The target was a glutaredoxin family protein: MSAKEVKVYSTPECPWCRRVKKFLEDNGIAYQDFNVAEDSAAREDMINKSQQLAVPTILVDDEIIVGFNEALLKEKLGL

The starting binder was a nanobody: EVQLVESGGGLVQPGGSLRLSCAASGYTVSRLVVGWYRQAPGKGREFVAAIFINGATSYADSVKGRFTISRDNSKNTVYLQMNSLRAEDTAVYYCAAVLADNSGYQYWGQGTQVTVSS

The two are predicted to dock like this:
Amino acid sequence: MSAKEVKVYSTPECPWCRRVKKFLEDNGIAYQDFNVAEDSAAREDMINKSQQLAVPTILVDDEIIVGFNEALLKEKLGL
Amino acid sequence: EVQLVESGGGLVQPGGSLRLSCAASGYTVSRLVVGWYRQAPGKGREFVAAIFINGATSYADSVKGRFTISRDNSKNTVYLQMNSLRAEDTAVYYCAAVLADNSGYQYWGQGTQVTVSS
């Protein structure tokens, strides 16, 4: 039972990261959460993919979204 | 809002050292994720190093073991110590910062030139 793979790169002190996670949860979207302050591999992966230090950053399959762009997230997730 | 001013660039011989400074104003550096990027002539901008709020650091593979990023909260400044410099390190070095509470927004400094003579 396969769905789009969703990864969220976040930090604990990030209010917008909490908003993204709530949006995904409210829409029934499963996601993995990576704490880029604690997880060096996830941190370097985010930087390599986005070329930015910013969180939240969301990966929907192979597509990177920097920041909480709700309209773009809905589009990529088919919502 | 957040302003970043780089300094410390200059001309240095191969094998030499420089320390770059990124002075922050408008926000306490202890609540910023701060990084360094560089852009060589004819190339794209590339990541060099970053220091996260908890003090965790990350480096590009090309600079690991030679460059060290650090933070001095009393001076509201982030440093990049560059040792064992090579010609390929020649670039404009940019400081960048992200506030933990701003979605997707990354601030940039104006850049400082580093030139490693052959």

Residues are numbered sequentially along each chain, not by an antibody scheme, and belong to the binder unless marked as the target's. The site was mostly loops, with adjoining helices. Target L53 lay against V33 of CDR1, A50 of CDR2, and V98 and Q106 of CDR3. CDR2 also met target A37 and R43, while CDR3 reached target P15, W16 and F68. Framework residues F47 and Y37 met target I47 and Q51, respectively. All structures and binding changes described here were computed, not measured.

Each design was built on the best one so far, called the reference, and compared with it.

When F52R/S103N was applied to the starting binder, predicted binding went down sharply. F52 had rested against target R43, while S103 had touched target W16 and hydrogen-bonded to the backbone of target F68. The variant could not be placed reliably. An arginine beside target R43 may have been repelled, but this design alone could not separate the two changes.

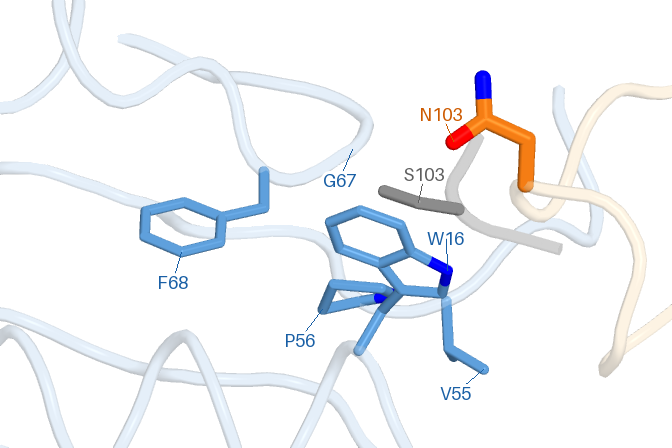
S103N, laid onto the earlier pose, with the old side chain gray, the new one orange, and target residues including W16, G67 and F68 blue. Throughout, dashed lines are the polar contacts of just the one model drawn; the text follows the consensus of the predictions, so the two can differ.

The model suggested that V34T did not appreciably affect recognition of the target. Valine and the similarly shaped threonine both only grazed target L53, so the added hydroxyl probably had little to act on. The starting binder remained the reference.

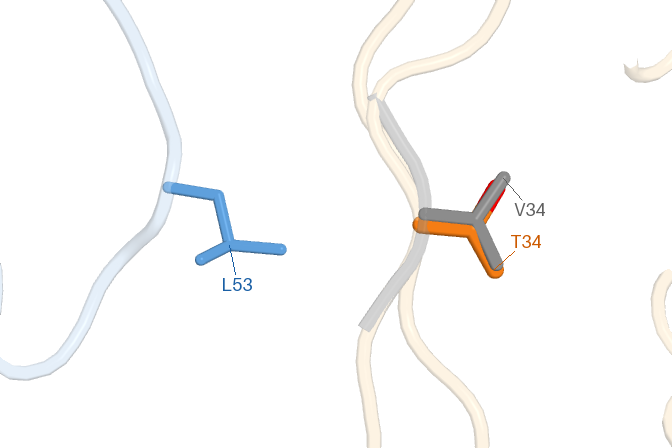
V34T beside target L53.

For A100I/D101E, predicted binding was higher. A100 had only brushed target E13 and C14, whereas the larger isoleucine settled against target E13. Position 101 exchanged contact with target P15 for a backbone hydrogen bond to target W16, and F47 gained contact with target L53. Either change could have improved the fit, and both entered the reference.

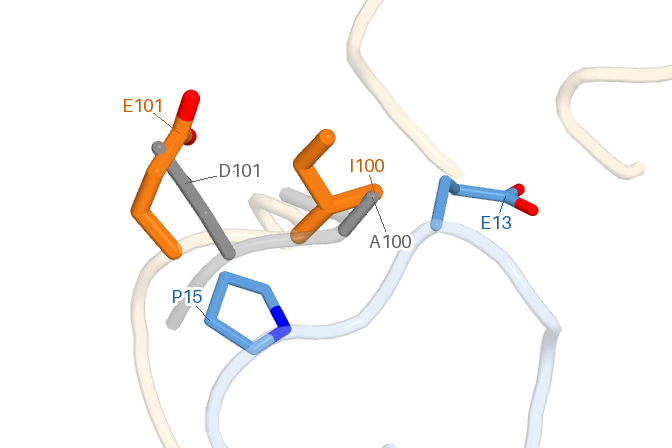
A100I/D101E with target E13 and P15.

Next came S103V, which worsened modelled binding. Valine touched target W16 and G67 but, lacking a hydroxyl, gave up the hydrogen bond to the backbone of target F68. F47 and Q106 also lost packing against target L53. A new salt bridge from K64 to target E44 apparently did not make up for these losses, and serine stayed.

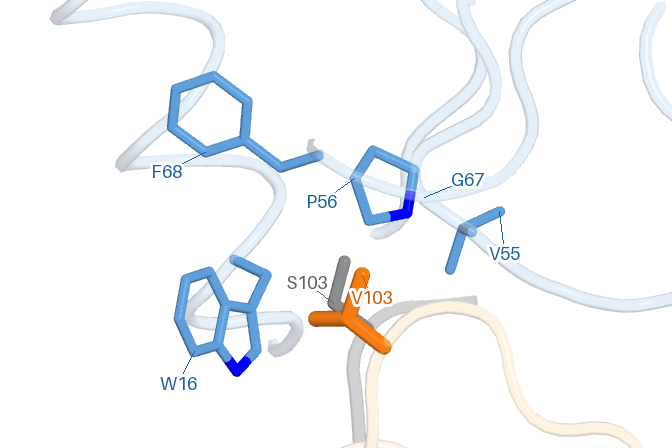
S103V with target W16, G67 and F68.

The A56E/V98Q variant's predicted affinity, compared with that of the reference, was far lower. A56 had sat at the fringe of target A37 and R43, and V98 had lain against target L53 and A54. No dependable complex emerged. A longer, polar glutamine may have suited that nonpolar patch poorly, though the glutamate could also have contributed. Neither was kept.

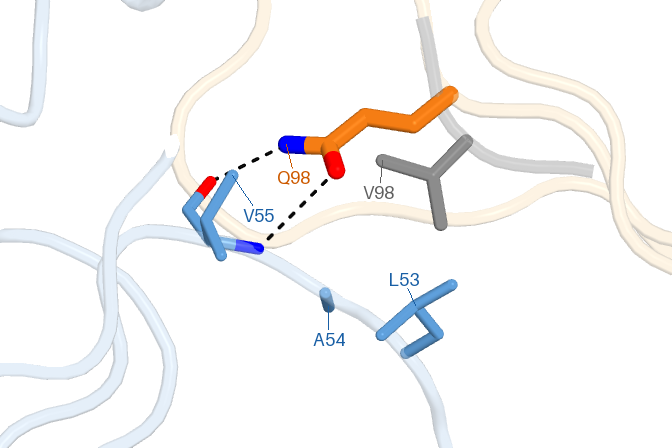
V98Q with target L53, A54 and V55.

The affinity prediction for V33L/I100K was a steep decline from the reference. V33 had contacted target L53, and I100 target E13, but the variant's placement was too uncertain to read. Leucine may have crowded target L53. Lysine might look a natural partner for target E13, yet any such attraction did not rescue the pair, which was dropped.

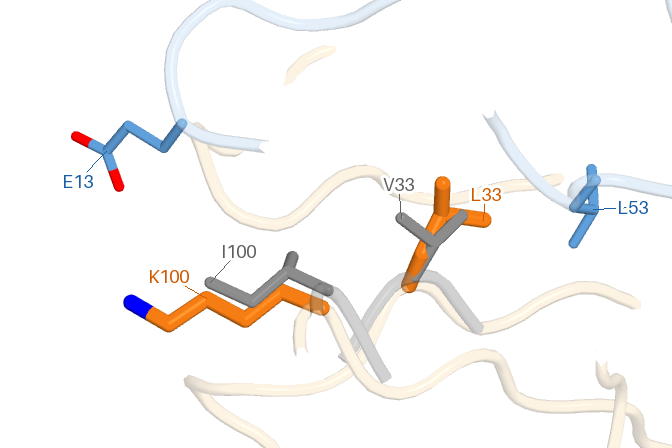
V33L/I100K with target L53 and E13.

When S58T/E101L was applied, computed binding went down. T58 kept the hydrogen bond to target R43 and added packing against target R43 and I47. L101 touched target P15 and retained the bond to target W16, which needed only its backbone. K64 paired with target E44, but I100 lost target E13. These mostly added contacts did not explain the decline, and the reference stood.

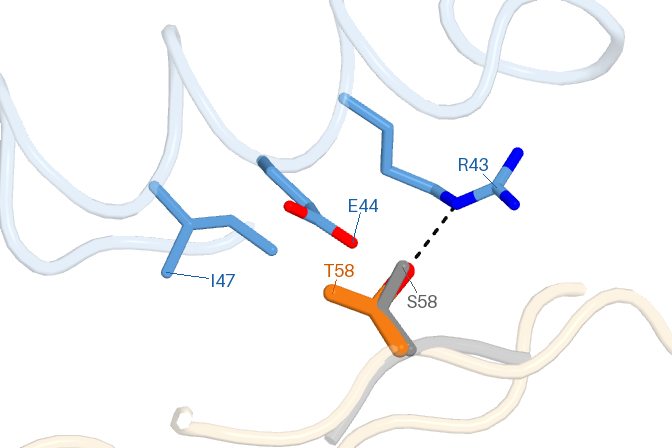
S58T with target R43, E44 and I47.

The model suggested that S103N on its own enhanced recognition of the target. Asparagine preserved serine's contact with target W16 and its hydrogen bond to the backbone of target F68, while also fitting against target G67 and F68. It seemingly offered extra bulk without sacrificing the polar bond, as valine had. N103 joined the reference, and its result pointed to F52R as the likely liability in the first design, although the background had since changed.

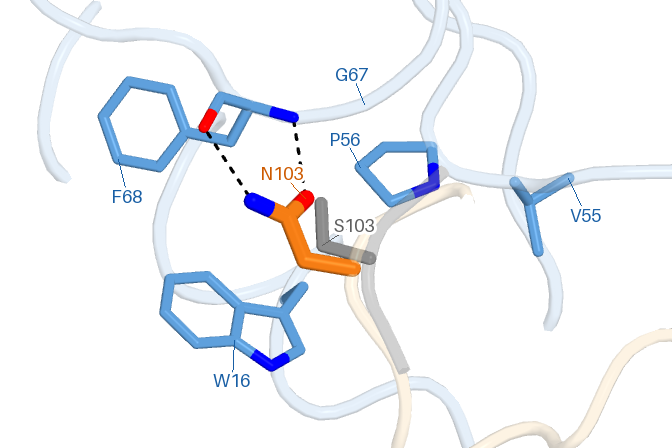
S103N with target W16, G67 and F68.

For F52Y/S58G, predicted binding was much lower. Tyrosine kept target R43 and reached target V36 and A37, and K64 again bridged to target E44. Glycine, however, surrendered serine's hydrogen bonds to target R43 and E44. That loss, or a more flexible backbone, may have outweighed the gains, although a cost from the tyrosine hydroxyl could not be excluded. Both changes were discarded.

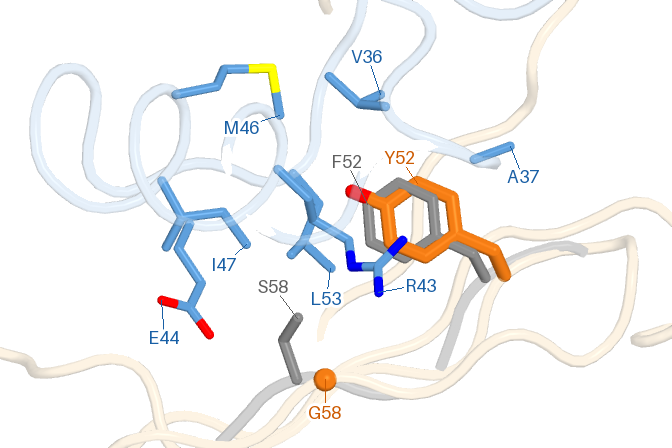
F52Y/S58G with target V36, A37, R43 and E44.

Then came L99R/N102V, which improved modelled binding. Neither residue at 99 held a lasting target contact, and both residues at 102 only skimmed target W16 and V55. Elsewhere, G104 gained a backbone-to-backbone hydrogen bond with target V55 and F52 reached target V36, while F47 lost target L53 and S58 lost packing against target E44. The benefit was therefore probably indirect, perhaps through the shape of CDR3. The pair was carried forward.

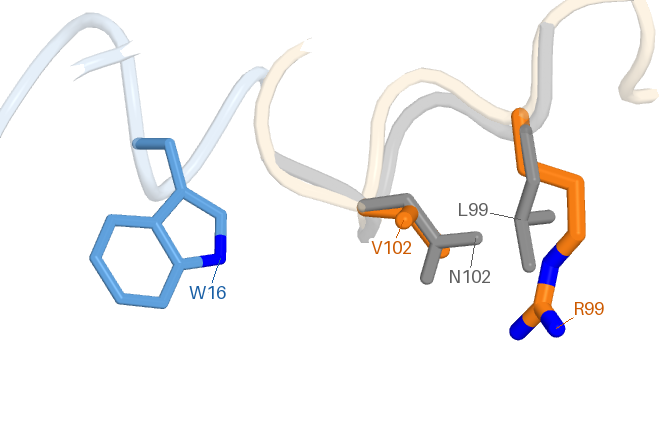
L99R/N102V with target W16.

The F52P/Y105M variant's computed affinity was far below that of the reference. Proline still met target R43 but no longer target V36, and position 105 stayed at the margin of target A54. N54 lost its bond to the backbone of target A37 and A50 lost target L53, although A56 gained a backbone bond to target R43 and S58 leaned on target E44. These shifts suggested that proline had distorted CDR2, but its effect was not isolated. The reference was unchanged.

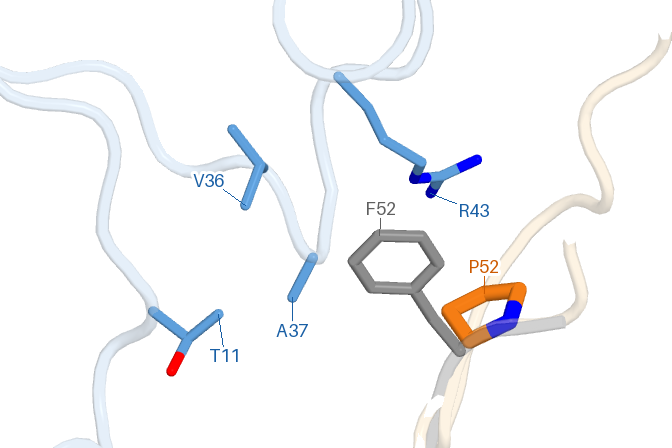
F52P with target V36, A37 and R43.

The affinity prediction for Y105R/Q106K was a large drop from the reference. Q106 had lain against target Q52 and hydrogen-bonded to the backbone of target L53. Lysine bonded to target Q52 instead, and R105 lacked even tyrosine's faint contact with target A54. The bond between G104 and target V55 vanished, suggesting a loosened CDR3. F52 traded target V36 for target L53, and R31 formed a salt bridge with target E13. Neither change was retained.

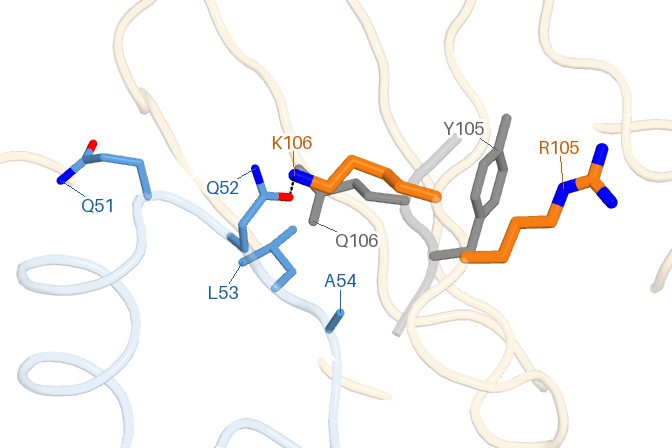
Y105R/Q106K with target Q51, Q52, L53 and A54.

When A56L/Q106T was applied, predicted binding fell steeply. Leucine reached target E38, beyond alanine's light contacts, but S58 lost its hydrogen bond to target R43. Threonine, like lysine before it, bonded to target Q52 in place of the backbone of target L53. Glutamine's length and amide may have suited that backbone especially well, though both replacements came with a second change. This pair was also set aside.

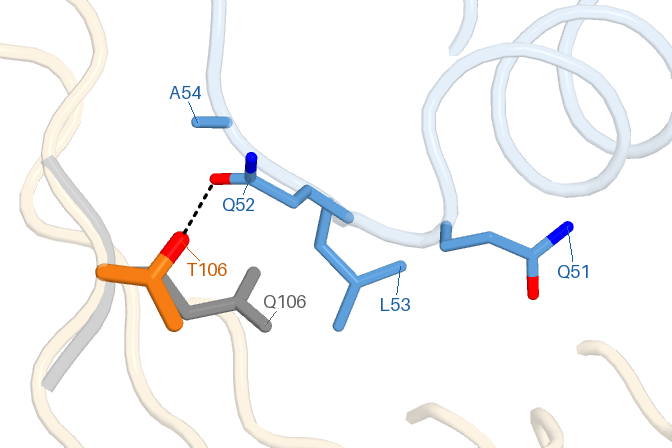
Q106T with target Q51, Q52, L53 and A54.

The model suggested that S30G left recognition about the same. Neither serine nor glycine engaged the target consistently from this CDR1 position, and renewed packing of S58 against target E44 brought no clear benefit. The reference kept S30.

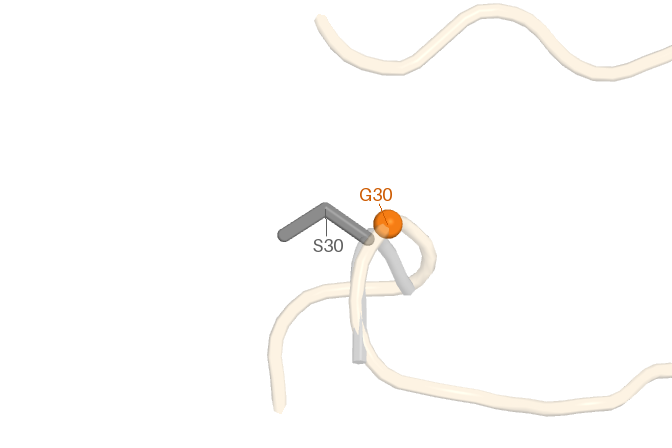
S30G, with no target residue near enough to be drawn.

For N54F, expected binding was lower. Asparagine had hydrogen-bonded to the backbone of target A37, which a phenyl ring could not do. The ring made only glancing contact with target E13 and A37, and F52 lost target V36. A specific polar bond had apparently been traded for little packing, and N54 stayed.

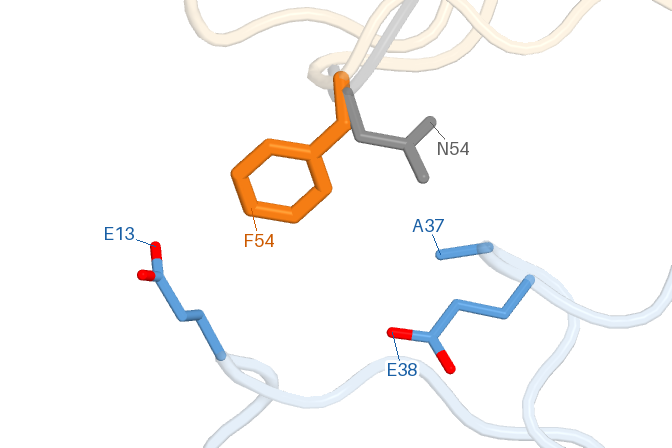
N54F with target E13, A37 and E38.

Another design carried G35K, which greatly worsened modelled binding. G35 had lain just within reach of target L53, and the variant yielded no trustworthy binding arrangement. A long, charged side chain probably found no room in the nonpolar surroundings of that leucine. Glycine was retained.

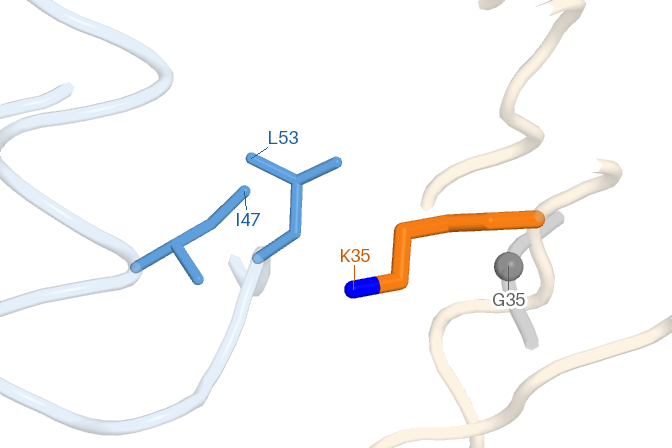
G35K with target I47 and L53.

The best design overall carried L99R/A100I/D101E/N102V/S103N, all in CDR3. Its interface was modelled with confidence, and its predicted binding was far better than that of the starting binder.

Its sequence was: EVQLVESGGGLVQPGGSLRLSCAASGYTVSRLVVGWYRQAPGKGREFVAAIFINGATSYADSVKGRFTISRDNSKNTVYLQMNSLRAEDTAVYYCAAVRIEVNGYQYWGQGTQVTVSS

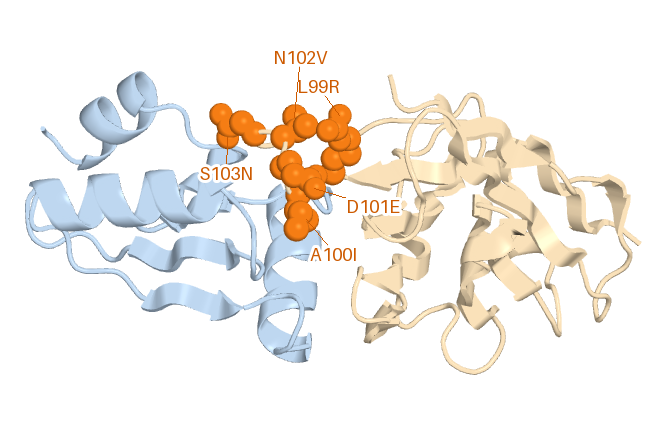
The whole final complex, with the target pale blue, the binder pale orange, and side chains that differ from the start as orange spheres.

Taken together, the predictions favored compact nonpolar residues around target L53, namely V33, A50 and V98, with glycine at 35. Alongside them, the aromatic F47 and Y37 met target I47 and Q51, though neither was varied. In CDR2, the favored set was phenylalanine at 52 against target V36 and R43, asparagine at 54 for the backbone of target A37, and serine at 58 for target R43 and E44, supported by the backbone bond from T57 to target R43.

In CDR3, the predictions favored amide side chains that reached the target's backbone: N103 for target F68 and Q106 for target L53. They also favored a loop that laid I100 against target E13 and offered the backbones of E101 and G104 to target W16 and V55. Preferences drawn from paired changes remained tentative. The clearest things to avoid were lysine at 35 and nonpolar replacements for the hydrogen-bonding residues at 54 and 103, with arginine or proline at 52 also suspect. New salt bridges appeared only in designs predicted to bind less well, so they seemed a poor exchange for close fit and hydrogen bonds to the target's backbone.